# A minibinder against a bacterial acyl-CoA thioesterase

The binder covers a mixed surface on an acyl-CoA thioesterase from Pseudomonadota: an exposed strand edge, a largely nonpolar patch beside it, and a border of helices and loops bearing charged residues.

Target sequence: MLRIYRLPITVTEDCIDVLGHTNNKEYLRWMEEAAISHSDALGWNMERYLKLGAAFAATVHKIHYLRPTHVGDELIMNTWVETLEKTISRRAFYLTRGGKVCMNGTTEWTFINLKTGRAEEIPPEVAEAFPIVPKGDPLLRENGIRWLEIP

Starting minibinder, 90 residues: GKKVYEVYVVFKKKDGSVEVVYPNPFYSLFFRAYSEYEKLKENGKLSKELDELFKEVFKNFEKRFKKEEKEFKNFFGKEVYFFFFFFFSN

Here is the predicted structure of the unmutated complex.
């Protein structure tokens, strides 16, 4: 479902830190990969952003680590666009293992003019491409997502 | 070649949650664009037209970075700063 995008992830040996847990940097990588894959599936890849002359840049991640993950785990990263207004889009993430949440988080993406480096209003062409799933939307529960508020 | 570095700040909160902040999103976007460029080149999927689009973006980034680096150094004087180094490999 393109409103809620699902990226399957297998935790590999190179994801693990010296303490035997998935490195926190890997969760960020998975979040970014899921966001990019979703955008690609909606028809907005890097080439299209370059031709437009503007693209989204991550500005803030907020991450709540709920259950650790280990090598060999089969995970699903669920992601959706929660808001898209003016120059900023907030994207939500919900990582599961066997239906149990391991992490939830958000990323704020700022739309940046590639020539000037300044924040730029998201044009209708881009905004119309991304379905919005706001907080409390029934679609979340229908897809087994029980959002945990991040303080 | 020069190395490209991405700078971010991590705040670890009492409840175990983490906030990661990119102080300059234009530079984080450059890093992502450069990574995508290198991947496309390695996989043989970098058309001449696309190569030119990326290189124009890299040129604009370098111009912006040199201006901001000069202003940043003037503001902080001789203080040690985190800064981006980047290369355009041909």
């Amino acid at each position: 479902m393109l409103r809620i995008y699902r990226l399957p992830i297998t935790v590999t040996e190179d994801c693990i830190d010296v303490l035997g847990h998935t490195n926190n940097k890997e969760y960020l990588r998975w979040m970014e990969e899921a966001a990019i894959s979703h955008s690609d599936a909606l028809g907005w890849n890097m080439e299209r952003y370059l031709k437009l002359g503007a693209a989204f840049a991550a500005t803030v991640h907020k991450i709540h680590y709920l259950r650790p993950t280990h090598v060999g785990d089969e995970l699903i990263m669920n992601t959706w666009v929660e808001t898209l207004e003016k120059t900023i889009s907030r994207r939500a993430f919900y990582l599961t293992r066997g239906g149990k949440v391991c992490m939830n988080g958000t990323t704020e993406w700022t739309f940046i003019n590639l020539k000037t480096g300044r924040a730029e209003e998201i044009p209708p062409e881009v905004a119309e491409a991304f379905p919005i799933v706001p907080k409390g939307d029934p679609l979340l529960r229908e897809n087994g997502i029980r959002w945990l508020e991040i303080p | 070649g020069k190395k490209v570095y991405e700078v971010y700040v991590v705040f670890k909160k009492k409840d175990g949650s983490v906030e990661v902040v990119y102080p300059n999103p234009f530079y984080s976007l450059f890093f992502r664009a450069y990574s995508e460029y290198e991947k496309l080149k390695e996989n043989g999927k970098l058309s001449k037209e696309l190569d030119e689009l990326f290189k124009e973006v890299f040129k604009n980034f370098e111009k912006r970075f040199k201006k901001e680096e000069k202003e940043f150094k003037n503001f902080f004087g001789k203080e040690v700063y985190f800064f981006f180094f980047f290369f355009f490999s041909n």

The binder's second strand pairs with the target strand running from Thr59 to Tyr65. Its first helix lies across target Ala55, Ala57, Ile112 and Leu114, while its second reaches from target Met46 and Leu50 to the loop around Thr116. All structures and binding outcomes described here come from computation, not measurement.

Each step makes one or more substitutions in the incumbent, the best design so far. Substitutions always refer to the binder, and they carry forward only when the variant becomes the new incumbent.

## 1. V18I, Y22Q and A33D

Together, V18I, Y22Q and A33D are predicted to destabilize the complex greatly. In the incumbent, strand residues Val18 and Tyr22 form backbone hydrogen bonds with target Ile63 and Thr59, respectively, and Tyr22 also rests against and hydrogen-bonds to target His61. Ala33, in the first helix, grazes target Met46. The variant cannot be placed reliably. Losing the aromatic ring or bringing a charge near methionine could each be costly, but the effects are not separated.

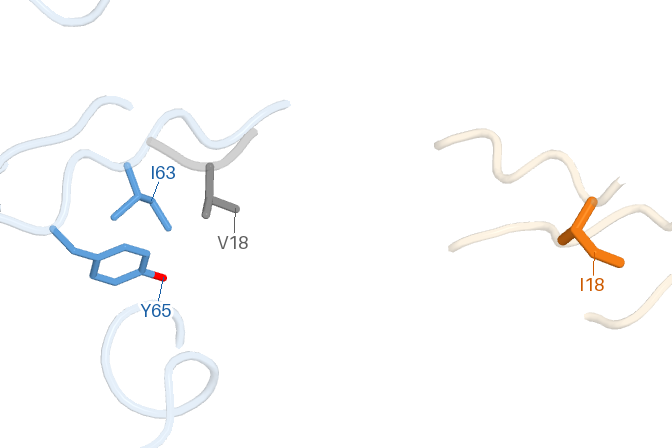
V18I, overlaid on the earlier design's pose near target Ile63 and Tyr65, with the old side chain gray, the new one orange and target residues blue. The close-ups each come from a single predicted structure, whose polar contacts are dashed; the text goes by what most predictions agree on, which may be fewer bonds.

## 2. Y8F

Y8F leaves predicted binding essentially unchanged and is not kept. It removes a hydroxyl from a binder loop, where neither tyrosine nor phenylalanine makes lasting contact with the target.

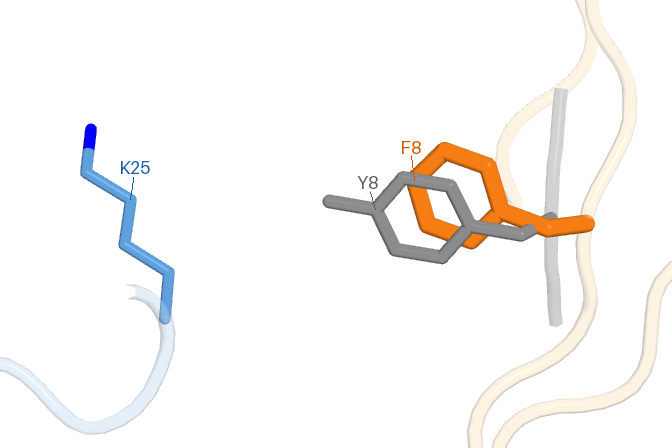
Y8F, shown with target Lys25.

## 3. R32Y

With R32Y, the binder is predicted to bind about as tightly as before, so the incumbent stays. Arg32, in the first helix, lies against target Met46 and Trp109. Tyrosine keeps the methionine contact and trades the tryptophan for target Ile36, apparently an even exchange.

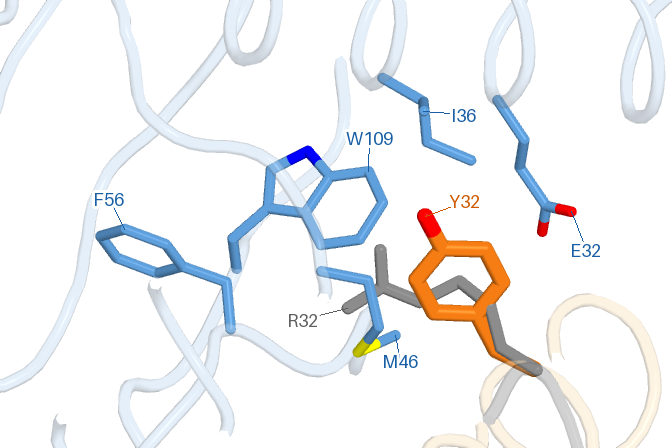
R32Y among target Glu32, Ile36, Met46, Phe56 and Trp109.

## 4. R32F

R32F makes no appreciable difference to predicted stability and is set aside. Like tyrosine, phenylalanine meets target Ile36 and Met46, although binder Glu36 now loses touch with that methionine. The two aromatic variants suggest that this position needs neither a charge nor a hydroxyl.

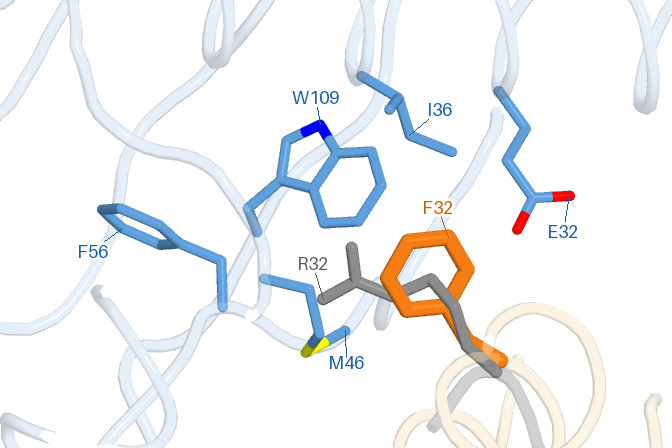
R32F with target Glu32, Ile36, Met46, Phe56 and Trp109.

## 5. L53Y

The L53Y variant is predicted to bind more weakly than the incumbent. Leu53, in the second helix, nestles against target Leu50 and Lys51. With tyrosine there is no dependable pose, so it is only an inference that the larger, more polar side chain fits this spot poorly.

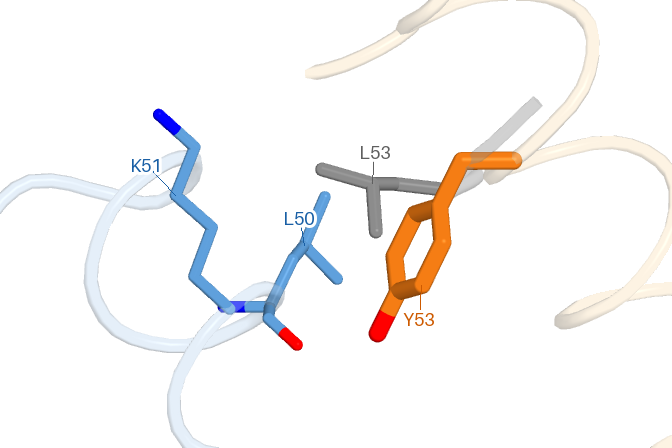
L53Y, overlaid on the earlier design's pose beside target Leu50 and Lys51.

## 6. P25E

P25E is predicted to destabilize the complex. Pro25, early in the first helix, touches target Thr59 and Ile112. Glutamate keeps both and adds target Ala57, so lost contacts do not explain the result. A carboxylate may be costly to strip of water on this largely nonpolar patch, or proline's rigidity may help position the helix.

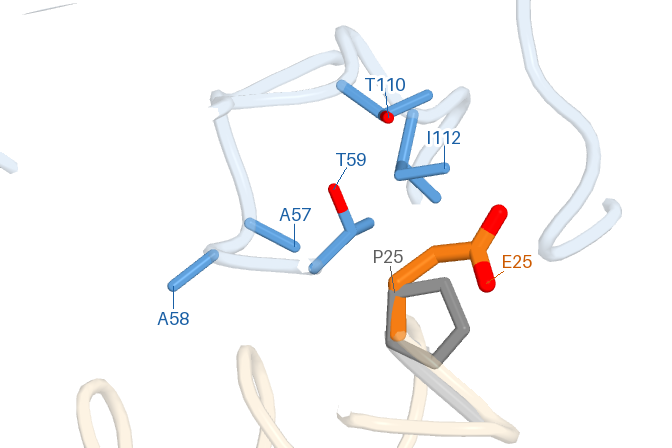
P25E near target Ala57, Ala58, Thr59, Thr110 and Ile112.

## 7. S17T

S17T is predicted to stabilize the complex, and the variant becomes the incumbent. Serine and threonine both lie against target His64 from the binder's second strand, so no new partner accounts for the gain. Threonine branches at its beta carbon and generally favors strands, which may steady the pairing.

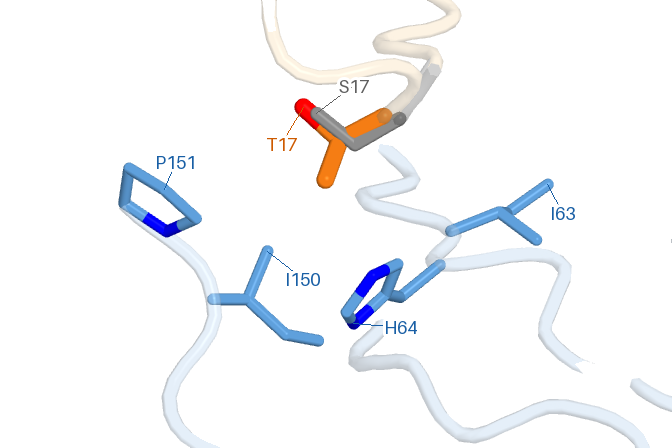
S17T beside target Ile63, His64, Ile150 and Pro151.

## 8. P23N, A33L and E49K

A variant carrying P23N, A33L and E49K is predicted to bind far more weakly. In the incumbent, loop residue Pro23 has no persistent target partner, Ala33 just reaches target Met46, and Glu49 in the second helix brushes target Lys51. The variant's placement is uncertain. A loosened loop or repulsion between lysines might contribute, but no single substitution can be blamed.

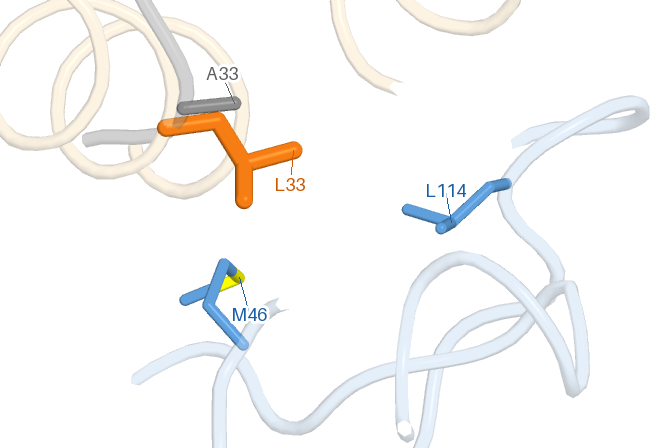
A33L with target Met46 and Leu114.

## 9. E49R

Predicted binding holds roughly level with E49R, which is not carried forward. Glutamate has only marginal contact with target Lys51, and arginine puts a like charge close to it. Any repulsion seems to cost little here, perhaps because water screens the charges.

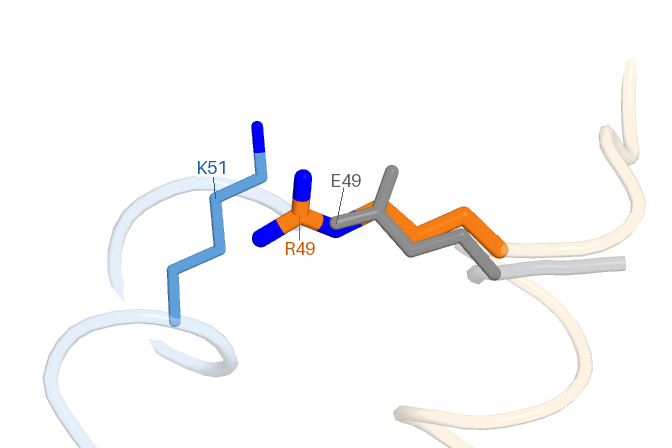
E49R beside target Lys51.

## 10. T17H, E19H and A33E

Combining T17H, E19H and A33E is predicted to destabilize the complex severely. On the incumbent's pairing strand, Thr17 meets target His64, and Glu19 lies along target Val60 and Lys62. No reliable pose shows what replaces these contacts. As in step 1, an acid at binder position 33, near target Met46, accompanies a large loss, although the histidines could equally be responsible.

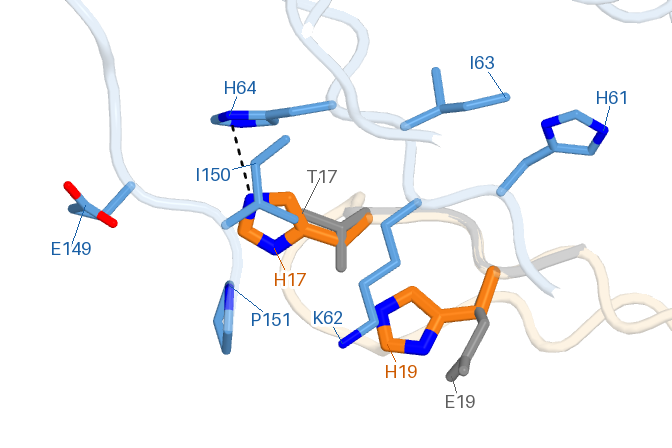
T17H and E19H with target His61 through His64 and Glu149 through Pro151.

## 11. V20P, F26H and L53Y

With V20P, F26H and L53Y, the binder is predicted to bind much more weakly. The incumbent's Val20 forms a backbone hydrogen bond with target His61, and its Phe26, in the first helix, covers target Leu114 and Gly117. The variant has no trustworthy pose, but each change is a plausible liability. Proline lacks the amide hydrogen used in strand pairing, histidine is more polar than phenylalanine, and L53Y is unfavorable alone in step 5.

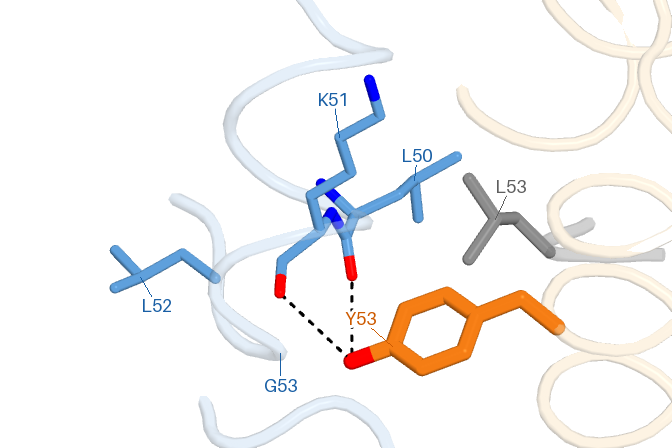
L53Y with target Leu50, Lys51, Leu52 and Gly53.

## 12. F11Y, Y34R and S35R

A variant carrying F11Y, Y34R and S35R is predicted to bind more tightly and takes over as the incumbent. Ser35, in the first helix, has no steady partner, whereas Arg35 reaches target Glu32 to form a salt bridge. Binder positions 11, in the first strand, and 34, in the first helix, stay out of lasting contact.

Elsewhere, binder Glu49 gains a salt bridge with target Lys51, and binder Arg32 leaves target Met46 and meets target Glu32. Better charge pairing is a reasonable explanation, though S35R is not tested alone.

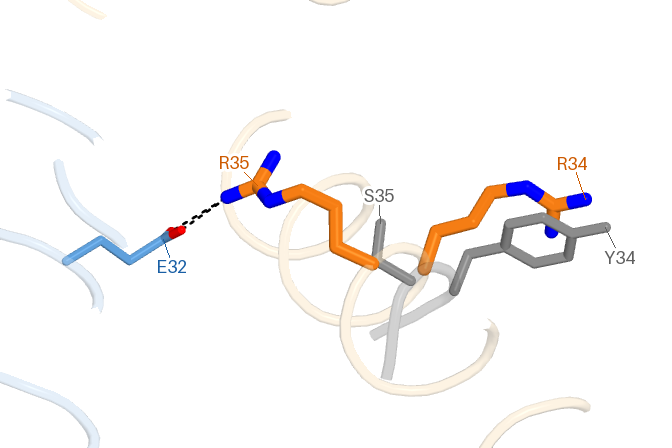
S35R and Y34R, shown with target Glu32.

## 13. V20A, E49W and L50N

Jointly, V20A, E49W and L50N are predicted to destabilize the complex greatly. Binder Ala20 preserves the backbone hydrogen bond and contact with target His61, but alanine is smaller than valine and less inclined to form strands. In the second helix, Trp49 leans on target Lys51 in place of the salt bridge, and Asn50 keeps leucine's contact with target Glu47 while adding a hydrogen bond. Binder Val57 also parts from target Leu114. The new hydrogen bond apparently cannot offset the other changes.

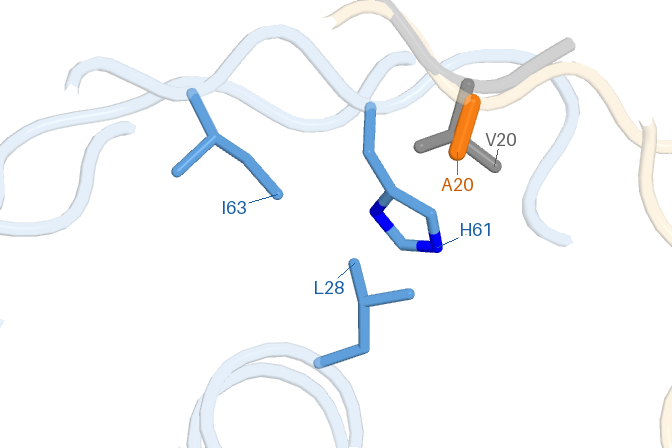
V20A among target Leu28, His61 and Ile63.

## 14. R32I, A33L and N90Q

Together, R32I, A33L and N90Q are predicted to stabilize the complex greatly, and all three pass into the new incumbent. Beforehand, binder Arg32 touches target Glu32 and Ile36 and hydrogen-bonds to the backbone of target Phe56. Isoleucine instead fits against target Glu32, Ala57 and Trp109. Binder Leu33 settles onto target Met46 and Leu50, where alanine only skims the methionine. Position 90, at the binder's end, remains without a steady partner.

Target Arg29 gains a salt bridge with binder Glu6, along with contact from the like-charged binder Arg35. Meanwhile, binder Val21, Asn60 and Arg64 lose interactions with target Val60, Lys115 and Gly117, respectively. Fuller burial of nonpolar surface probably outweighs these losses, but the credit cannot be divided. A33L also appears in step 8, so the loss there seems to depend on its companions or the earlier background.

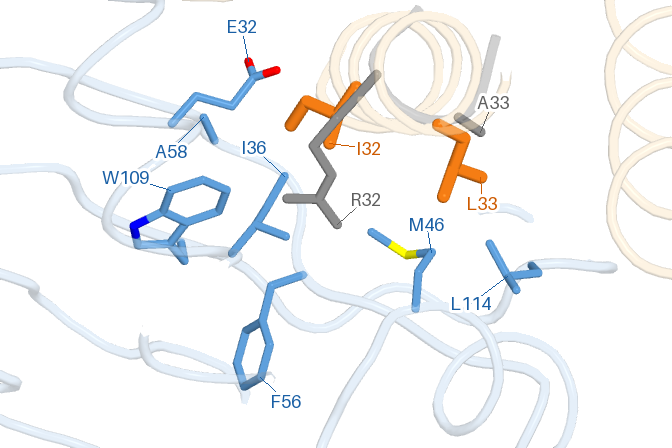
R32I and A33L with target Glu32, Ile36, Met46, Phe56, Trp109 and Leu114.

## 15. R64I, F72L and F75E

After R64I, F72L and F75E, all in the second helix, the binder is predicted to bind more weakly. Its Arg64 donates a hydrogen bond to the backbone of target Thr116, whereas isoleucine can only rest against that residue. Binder positions 72 and 75 have no regular target contact before or after, though they may affect the fold. Among other shifts, binder Glu6 loses its salt bridge and binder Ile32 leaves target Ala57, so the cause may be distributed.

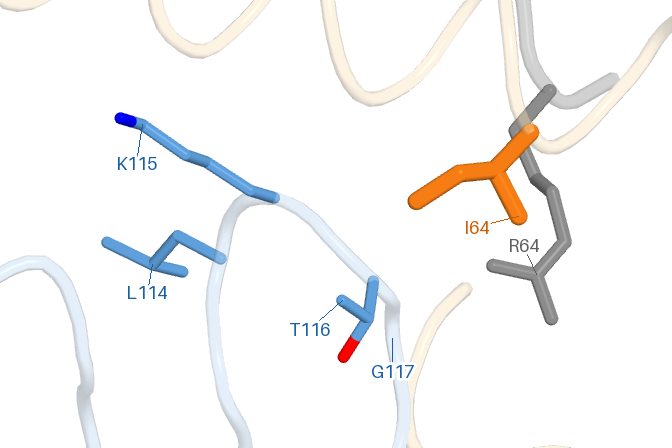
R64I beside target Leu114, Lys115, Thr116 and Gly117.

## 16. E49K, L53S and K66R

The combination of E49K, L53S and K66R is predicted to destabilize the complex. Binder Lys49 gives up the salt bridge to target Lys51, and binder Ser53 scarcely reaches target Leu50, where leucine covers both residues. Position 66, further along the same helix, has no steady partner either way, and binder Ile32 loses target Ala57. Since charge reversal at position 49 is tolerated in step 9, the missing leucine may matter more, although that step predates the salt bridge.

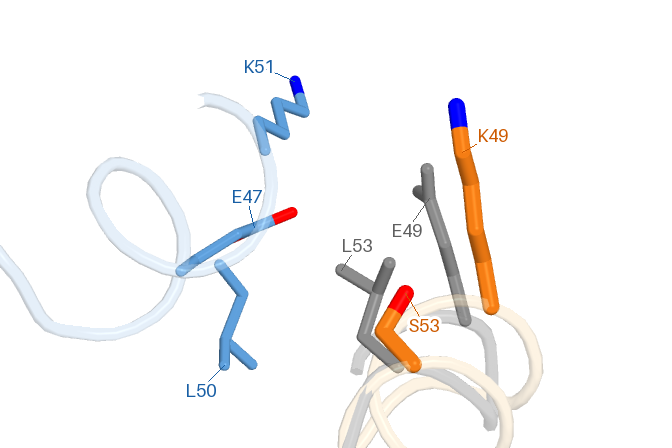
L53S and E49K near target Glu47, Leu50 and Lys51.

## 17. F26L

The F26L variant is predicted to bind more weakly, and the incumbent stays. Binder Phe26 spans target Ile112, Leu114 and Gly117, while leucine reaches only the glycine. Nearby, binder Leu29 loses target Ala55 and Leu114, and the salt bridge from binder Glu6 also disappears. New contacts with target Val60 and Ile36 apparently do not compensate. The broad ring seems both to cover this patch and to help seat the first helix.

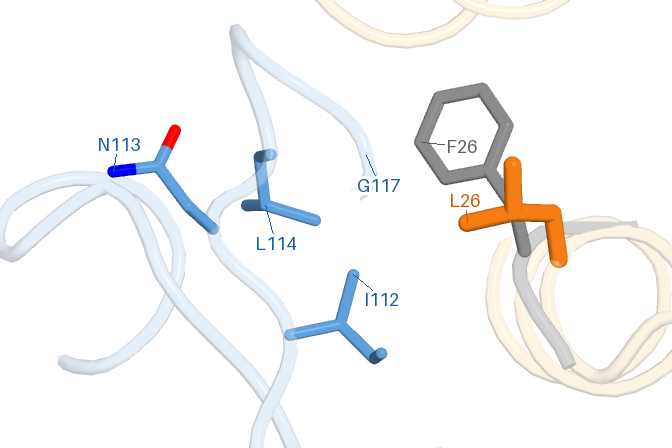
F26L with target Ile112, Asn113, Leu114 and Gly117.

## The resulting design

The best design overall is the incumbent from step 14. It carries F11Y, S17T, R32I, A33L, Y34R, S35R and N90Q, has a confidently modelled interface, and is predicted to bind far more tightly than the starting design.

Final sequence: GKKVYEVYVVYKKKDGTVEVVYPNPFYSLFFILRREYEKLKENGKLSKELDELFKEVFKNFEKRFKKEEKEFKNFFGKEVYFFFFFFFSQ

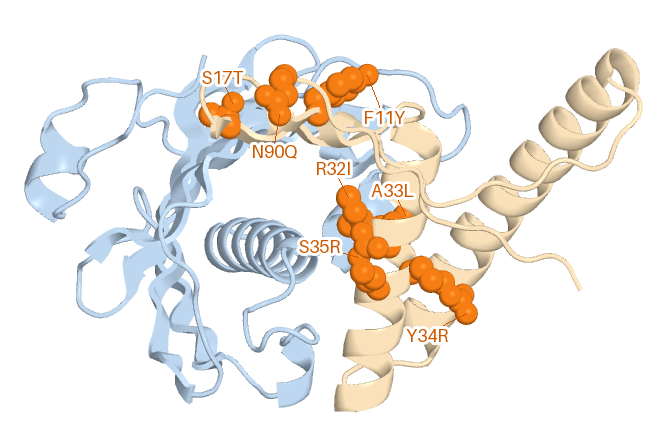
The whole final complex, with the target pale blue, the binder pale orange and the side chains that differ from the start as orange spheres.

## What this target wants from a binder

The predictions favor a strand that pairs with the target's exposed edge through the backbones of binder Val18, Val20 and Tyr22, with threonine preferred to serine at position 17. Beside it, they favor a nonpolar helical face: proline at 25, phenylalanine at 26, and aliphatic side chains at 29, 32, 33 and 53. Single substitutions support the choices at 17, 25, 26 and 53, while the evidence for Ile32 and Leu33 is joint.

Around this core, the favored design pairs binder Glu6, Arg35 and Glu49 with target Arg29, Glu32 and Lys51, respectively, and binder Arg64 with the backbone of target Thr116.

The predictions argue against glutamate at binder position 25, leucine at 26 and tyrosine at 53. Less directly, since these changes occur only in combinations, they discourage an acid at 33, serine at 53, proline or alanine at 20, and the loss of Tyr22 or Arg64.